A binder to the surface-adhesin protein E-like domain-containing protein from Nitrosomonadales faces a chemically mixed site. Aromatic and aliphatic side chains lie among charged and polar ones, so a partner has to cover nonpolar surface while compensating the polar groups it takes out of water. The starting design is a helical minibinder of 94 residues. All structures and binding effects here are computed, and none is measured.

Target sequence: MRKLLVTLILFVANSNAMAKWVEVDTSNRVGLTAYADTTTITKSDNKVEMWVLYDYKTIRTNARKPYMSIRGQWRYDCKEKKEQPIYEILLSENMGRGEVVGKTIYDESVKWLPVLPESVGMVYWRLACGK

Starting binder sequence: DLEDLMEEFYDMVEDDESDQDEIIDLMNKIIDAMAEELNEELEYGDESGEMLKEQFKDMVEEFKENPKKMTGEKMAQYLQLLKFILFNHNRPIP

In silico complex, binder last:
Amino acid sequence: MRKLLVTLILFVANSNAMAKWVEVDTSNRVGLTAYADTTTITKSDNKVEMWVLYDYKTIRTNARKPYMSIRGQWRYDCKEKKEQPIYEILLSENMGRGEVVGKTIYDESVKWLPVLPESVGMVYWRLACGK
Amino acid sequence: DLEDLMEEFYDMVEDDESDQDEIIDLMNKIIDAMAEELNEELEYGDESGEMLKEQFKDMVEEFKENPKKMTGEKMAQYLQLLKFILFNHNRPIP
Repeated sequence: MRKLLVTLILFVANSNAMAKWVEVDTSNRVGLTAYADTTTITKSDNKVEMWVLYDYKTIRTNARKPYMSIRGQWRYDCKEKKEQPIYEILLSENMGRGEVVGKTIYDESVKWLPVLPESVGMVYWRLACGK
Repeated sequence: DLEDLMEEFYDMVEDDESDQDEIIDLMNKIIDAMAEELNEELEYGDESGEMLKEQFKDMVEEFKENPKKMTGEKMAQYLQLLKFILFNHNRPIP
């Protein structure tokens, strides 16, 4: 687990510097701008993985530590229209920059969630699945 | 308060002596708090709300039936994910 965390941190920092973030949606309620890096799309059967970025206008907190963006890796089921997280990494600065404030590595057995109709997740699913 | 309930839940699932019925009771309180906050803050669509309620019901049933497989820790991760999606992903696309 901890070796995986160190590897993920190094990979995330390097990948963000080379990322091609494209704005895909905005949620004014929470001051969120959603981005995707379509160059990170990888397909296996009906499943597609893609890196995404959530960028906030206002400071958020996690265990009293401030963060302003989240880099995530998600898996999408293009047949069943579901989504499943893989990694979630909180960064202290906008656009995936700064220090790692927190991270979650999701077990592969975590339940798949339905992609909600009229949601940011639907935008991501369409993008990942080419719909 | 939803954040306080979530913290209490995390503490309870980390405690090896926690009772399953108490964990389930707290899970139900968390979902009720989420639903109340959604009604007041986000004007959530009926179809999306029903989909998430069904997912929650399935999750609770699996925890009751197979607590070794659907552990309290996995429930905590799933609840945090649901909260994230509801409050960050849930917006109408025009």

Each mutant is compared with the baseline, the best design up to that point.

## Mutant 1: Y10H/Q80R

Y10H/Q80R is predicted to leave binding about the same. Neither original residue contacts the target steadily, whereas His10 in helix 1 rests against target Ala63 and Arg80 in helix 4 hydrogen-bonds to target Asn62. These additions bring no clear advantage, and the starting design remains the baseline.

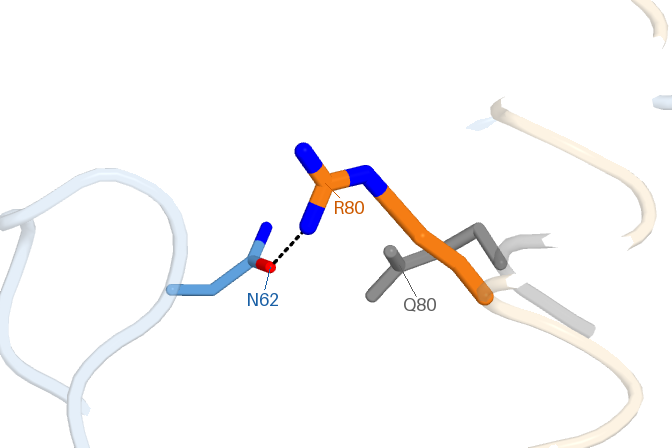
Q80R is shown with the old side chain in gray, the new one in orange and target Asn62 in blue. Only one of the repeated predictions is pictured each time, with dashes for its possible hydrogen bonds; the text counts only contacts that most of the models share.

## Mutant 2: F84I/I93S

F84I/I93S is predicted to diminish binding. In the baseline, Phe84 of helix 4 lies against target Tyr54, Ile70 and Trp74, and Ile93 in the binder's tail meets target Glu118. The mutant cannot be placed reliably. Isoleucine may cover the aromatic patch less well than phenylalanine, although either replacement could be responsible.

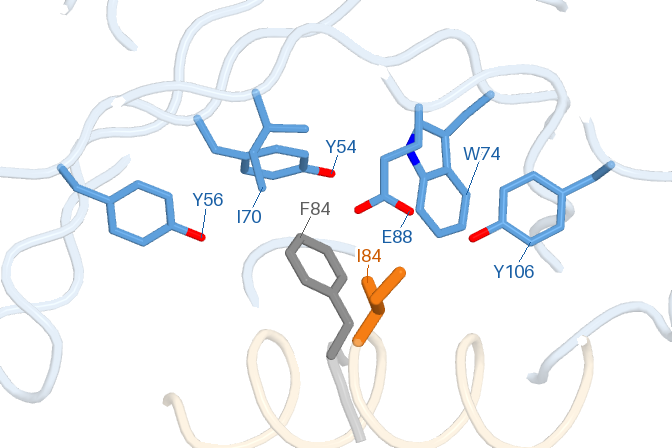
F84I is overlaid on the earlier pose, near target Tyr54, Ile70 and Trp74.

## Mutant 3: L52W/R91N

Predicted binding diminishes with L52W/R91N. Leu52 of helix 3 originally touches target Leu116, while Arg91 in the tail meets target Val120 and forms a salt bridge with Asp25. Neutral asparagine cannot keep that bridge, and tryptophan may crowd its surroundings, but the mutant's position is too uncertain to confirm either explanation.

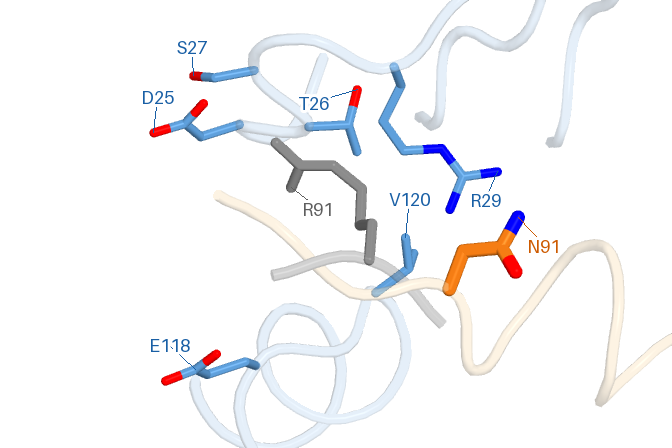
R91N is shown with target residues including Asp25, Arg29 and Val120.

## Mutant 4: M70A

The single replacement M70A is predicted to diminish binding. Met70, in the loop before helix 4, lies against target Lys111, and the mutant finds no dependable binding arrangement. Alanine plausibly falls short of the lysine or supports the binder's loop less well.

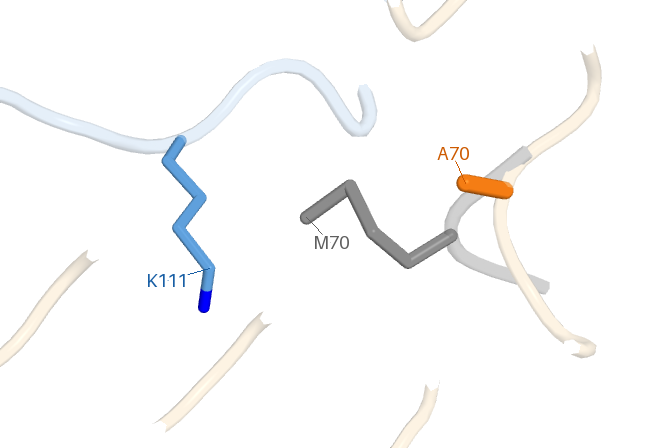
M70A is overlaid on the earlier pose beside target Lys111.

## Mutant 5: E7N/Q80R

E7N/Q80R is predicted to boost binding. Both positions previously lack steady contacts. Asn7 of helix 1 now touches target Arg64 and hydrogen-bonds to its backbone, while Arg80 hydrogen-bonds to target Thr104. Binder Tyr10 and Asp11 also engage target Ala63 and Arg64, although binder Glu62 loses its salt bridge to target Lys111.

Helix 1 appears better seated on the target loop, but neither replacement is tested alone. Both enter the baseline.

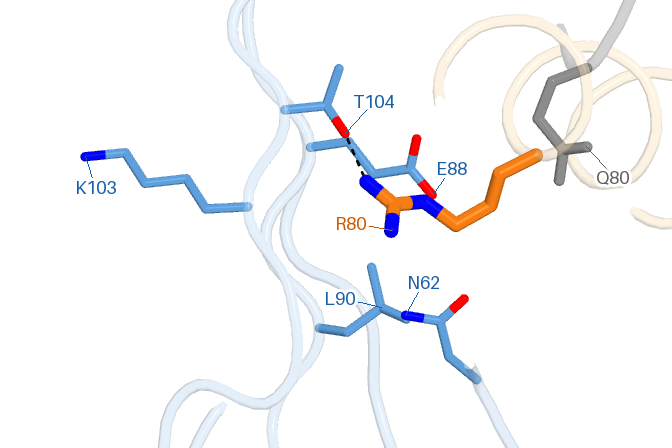
Q80R is shown among target Asn62, Glu88, Leu90, Lys103 and Thr104.

## Mutant 6: Y10F/N90H

With Y10F/N90H, predicted binding is essentially unchanged. Phenylalanine lacks the hydroxyl of binder Tyr10, and both the hydrogen bond to target Asn62 and the contact with Ala63 disappear. In helix 4, position 90 exchanges contact with target Leu116 for a backbone hydrogen bond to target Ser27. The changes may offset each other or matter little, and neither is kept.

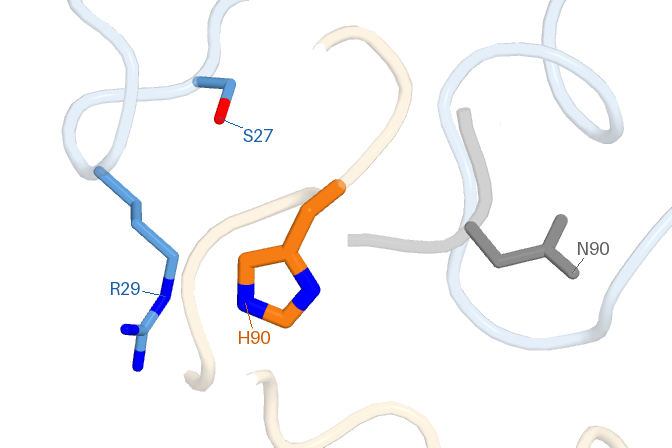
N90H is shown near target Ser27 and Arg29, with the old binder overlaid on the new pose.

## Mutant 7: N88V/R91F

N88V/R91F is expected to diminish binding. Position 88 in helix 4 stays against target Leu32 but loses its hydrogen bond to Tyr56. Binder Phe91 lies against target Arg29 and Val30, without the backbone hydrogen bond that Arg91 makes to target Val120. This pair alone cannot show which loss matters.

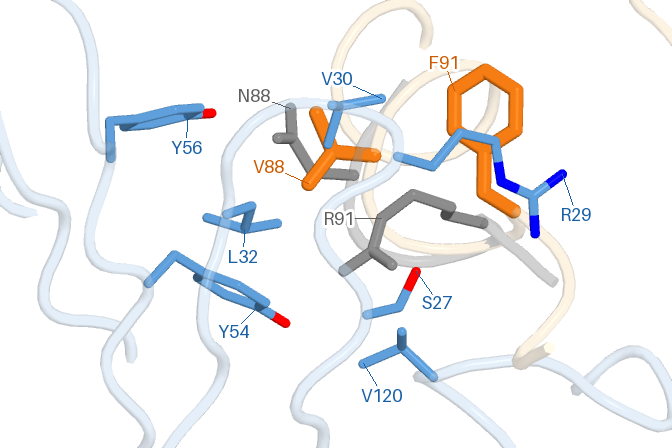
N88V/R91F is shown with target Arg29, Val30, Leu32, Tyr56 and Val120.

## Mutant 8: Y10Q/Q77K

Y10Q/Q77K sharply diminishes predicted binding. In the baseline, Tyr10 engages target Asn62 and Ala63, and Gln77 of helix 4 touches target Thr104. No trustworthy complex emerges for the mutant. Earlier mutants tolerate histidine or phenylalanine at position 10, so the cause could be the loss of a ring there, the new charge at 77, or both.

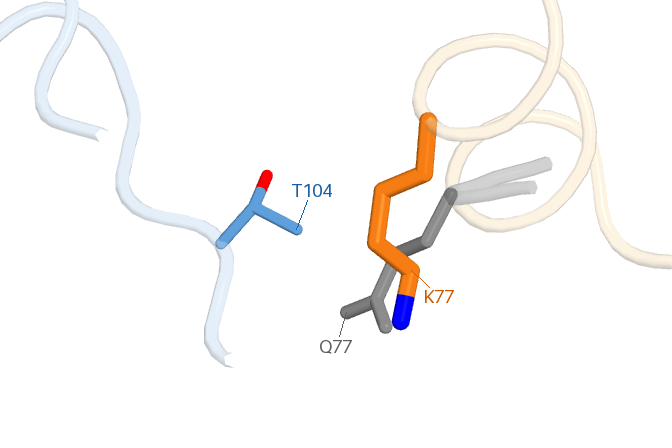
Q77K is shown beside target Thr104.

## Mutant 9: Q55W/R80Q

Little change in binding is predicted for Q55W/R80Q. Gln55 of helix 3 touches target Val110 and Lys111 and hydrogen-bonds to the latter's backbone, whereas tryptophan lies against Lys111 and Leu113. Binder Gln80 gives up the hydrogen bond to target Thr104 and only grazes Asn62 and Glu88. New packing may balance the lost polar contacts, and the baseline stands.

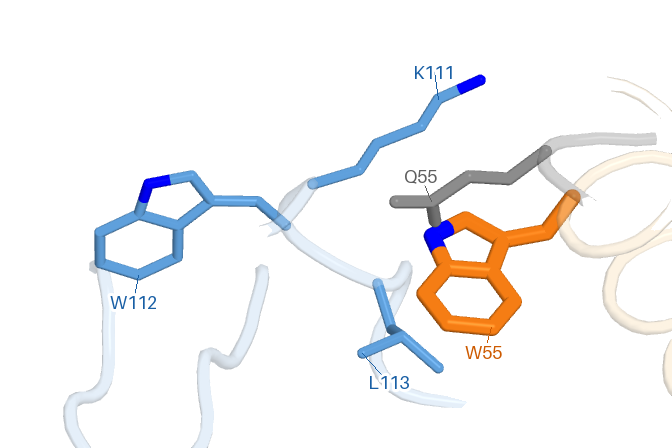
Q55W is shown near target Lys111, Trp112 and Leu113, with the old binder overlaid on the new pose.

## Mutant 10: S48E/R80Q

S48E/R80Q is predicted to diminish binding greatly. Ser48 of helix 3 originally brushes target Leu113, Pro114 and Leu116, and the mutant's placement is unresolved. Since R80Q is tolerated alongside Q55W, suspicion falls on glutamate, which would bring bulk and charge to a nonpolar patch. Losing the Arg80 hydrogen bond to target Thr104 may still contribute.

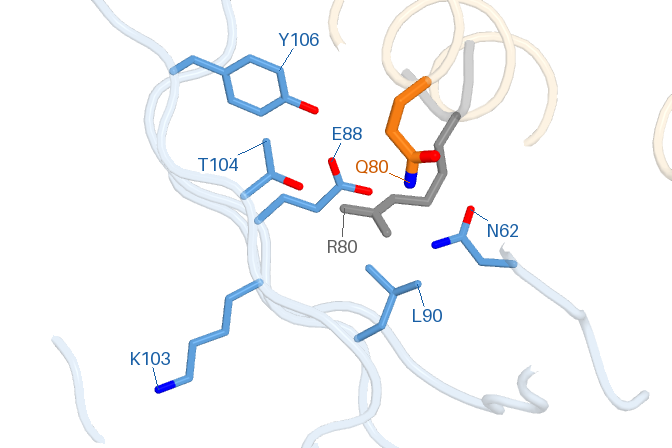
R80Q is shown with target residues including Asn62, Glu88 and Thr104.

## Mutant 11: N88V

On its own, N88V is predicted to boost binding strongly. Valine gives up the hydrogen bond to target Tyr56 but contacts Tyr54 as well as Leu32, suggesting that this spot suits a compact nonpolar group. Farther away, binder Glu3 gains a salt bridge to target Arg60 and a hydrogen bond to the Thr61 backbone.

Val88 joins the baseline. Because mutant 7 differs from this one only by R91F, its decline points to the phenylalanine.

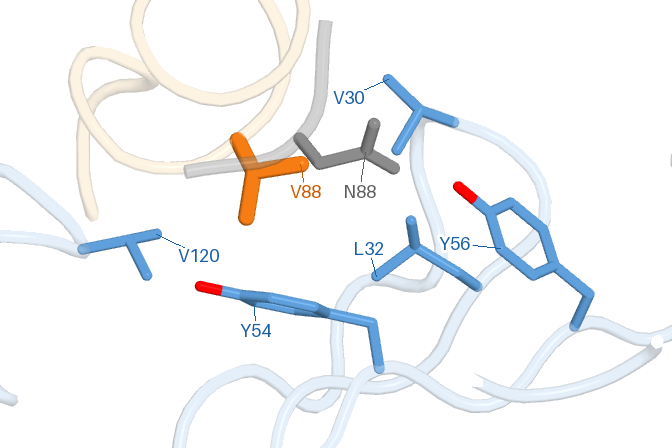
N88V is shown among target Val30, Leu32, Tyr54, Tyr56 and Val120.

## Mutant 12: I93P/P94S

A boost in binding is predicted for I93P/P94S. Binder Pro93 keeps contact with target Ser119 and Val120 but loses those of isoleucine with Val123 and Glu118, including a backbone hydrogen bond. Where Pro94 only skims target Arg29, Ser94 hydrogen-bonds through its backbone to target Asp25 and also bonds to the Thr26 backbone. Shifting the proline may orient the tail toward this strand. Both replacements are carried forward, their separate effects unknown.

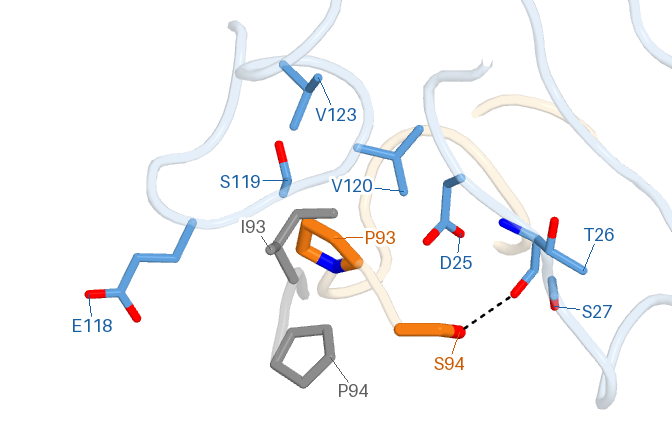
I93P/P94S is shown with target Asp25, Thr26, Glu118, Ser119 and Val120.

## Mutant 13: L52A

L52A diminishes predicted binding. Binder Leu52 has no steady target contact in this baseline, and alanine only grazes target Leu116, so the local contacts do not explain the result. Leucine may support the binder's own fold. Elsewhere, binder Tyr78 leaves target Tyr106, although other contacts appear.

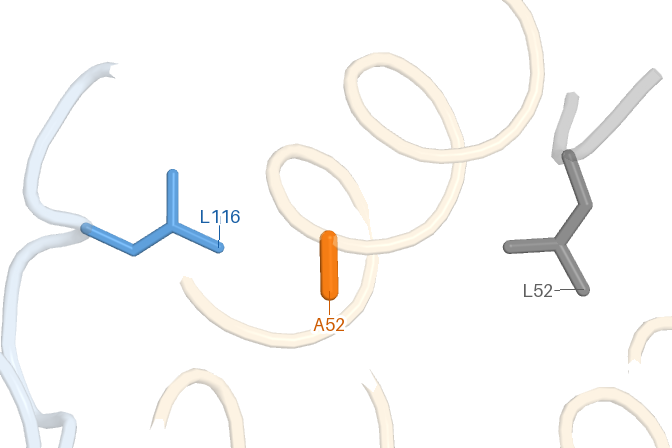
L52A is shown near target Leu116, with the old binder overlaid on the new pose.

## Mutant 14: E3D/D11E

E3D/D11E is predicted to diminish binding substantially. Binder Glu11 preserves the salt bridge to target Arg64. Asp3 likewise pairs with target Arg60, but lacks the packing of Glu3 and its hydrogen bonds to target Thr61. Binder Asn7 also lets go of target Arg64. Charge alone therefore seems insufficient to seat helix 1.

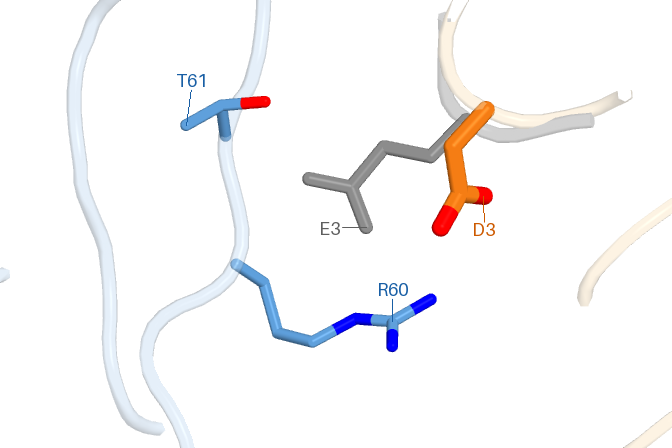
E3D is shown beside target Arg60 and Thr61.

## Mutant 15: E3D/Q55L

Computed binding diminishes steeply with E3D/Q55L. Binder Leu55 gains contact with target Lys111, where glutamine in this baseline has no steady partner. Asp3, however, scarcely reaches target Arg60, and Asn7 loses hydrogen bonds to target Thr61, Ala63 and Arg64. The replacement shared with mutant 14 implicates the shorter acid, although E3D is never tested alone.

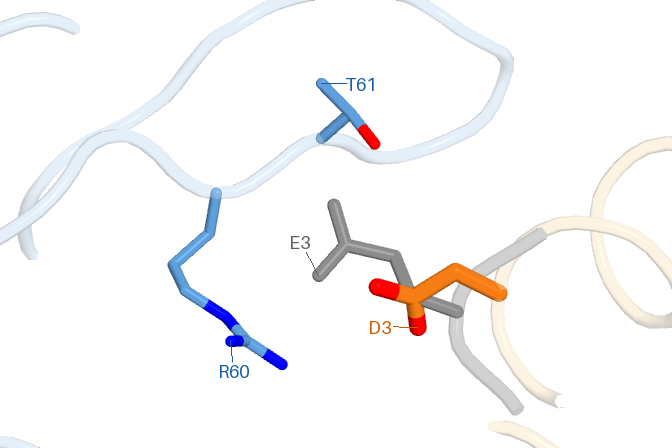
Target Arg60 and Thr61 are drawn with the E3D replacement.

## Mutant 16: N7D/V88K

N7D/V88K is predicted to diminish binding severely. Baseline Asn7 hydrogen-bonds to target Thr61 and the backbones of Ala63 and Arg64, while Val88 lightly touches target Val30, Leu32 and Val120. The mutant has no reliable placement. Aspartate lacks the amide hydrogen-bond donor and lysine puts charge among nonpolar groups, so either could be at fault.

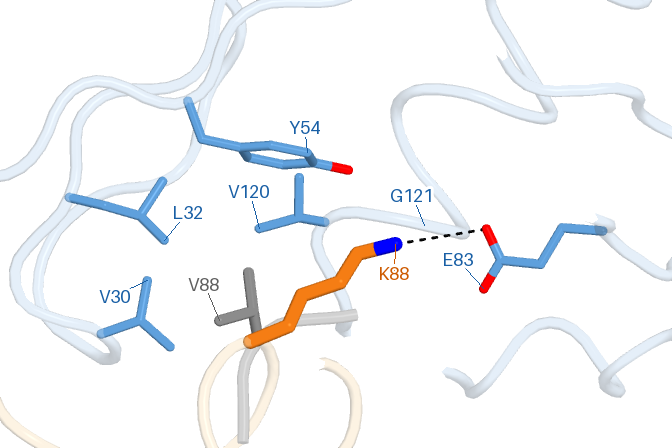
V88K is shown with target residues including Val30, Leu32, Tyr54 and Val120.

## What the predictions favor

The best design is mutant 12, which carries E7N/Q80R/N88V/I93P/P94S and is predicted to bind far better than the starting binder, with a confidently modelled interface.

Final binder sequence: DLEDLMNEFYDMVEDDESDQDEIIDLMNKIIDAMAEELNEELEYGDESGEMLKEQFKDMVEEFKENPKKMTGEKMAQYLRLLKFILFVHNRPPS

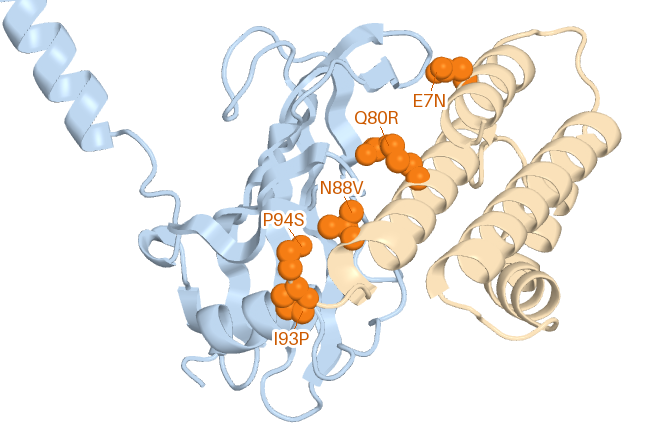
The final complex has the target in pale blue, the binder in pale orange and side chains that differ from the start as orange spheres.

The predictions favor a largely nonpolar face on helix 4. Binder Leu81, Phe84 and Ile85 cover target Tyr54, Trp74 and Leu113, with compact valine preferred at position 88. Binder His89 adds hydrogen bonds to target Tyr54 and Glu83, and Arg80 pairs with target Glu88.

Around this core, they favor polar groups of suitable reach. Glu3, Asn7 and Asp11 of helix 1 hold the target segment from Arg60 to Arg64. In the tail, Arg91 and Pro93 lie by target Val120, and Ser94 bonds to target Asp25 and Thr26.

The predictions disfavor trimming binder Leu52 or Met70 to alanine and placing phenylalanine at 91. Paired replacements also argue, less conclusively, against shortening Glu3, removing the Phe84 ring, and introducing charge beside nonpolar target surface at binder positions 48 and 88.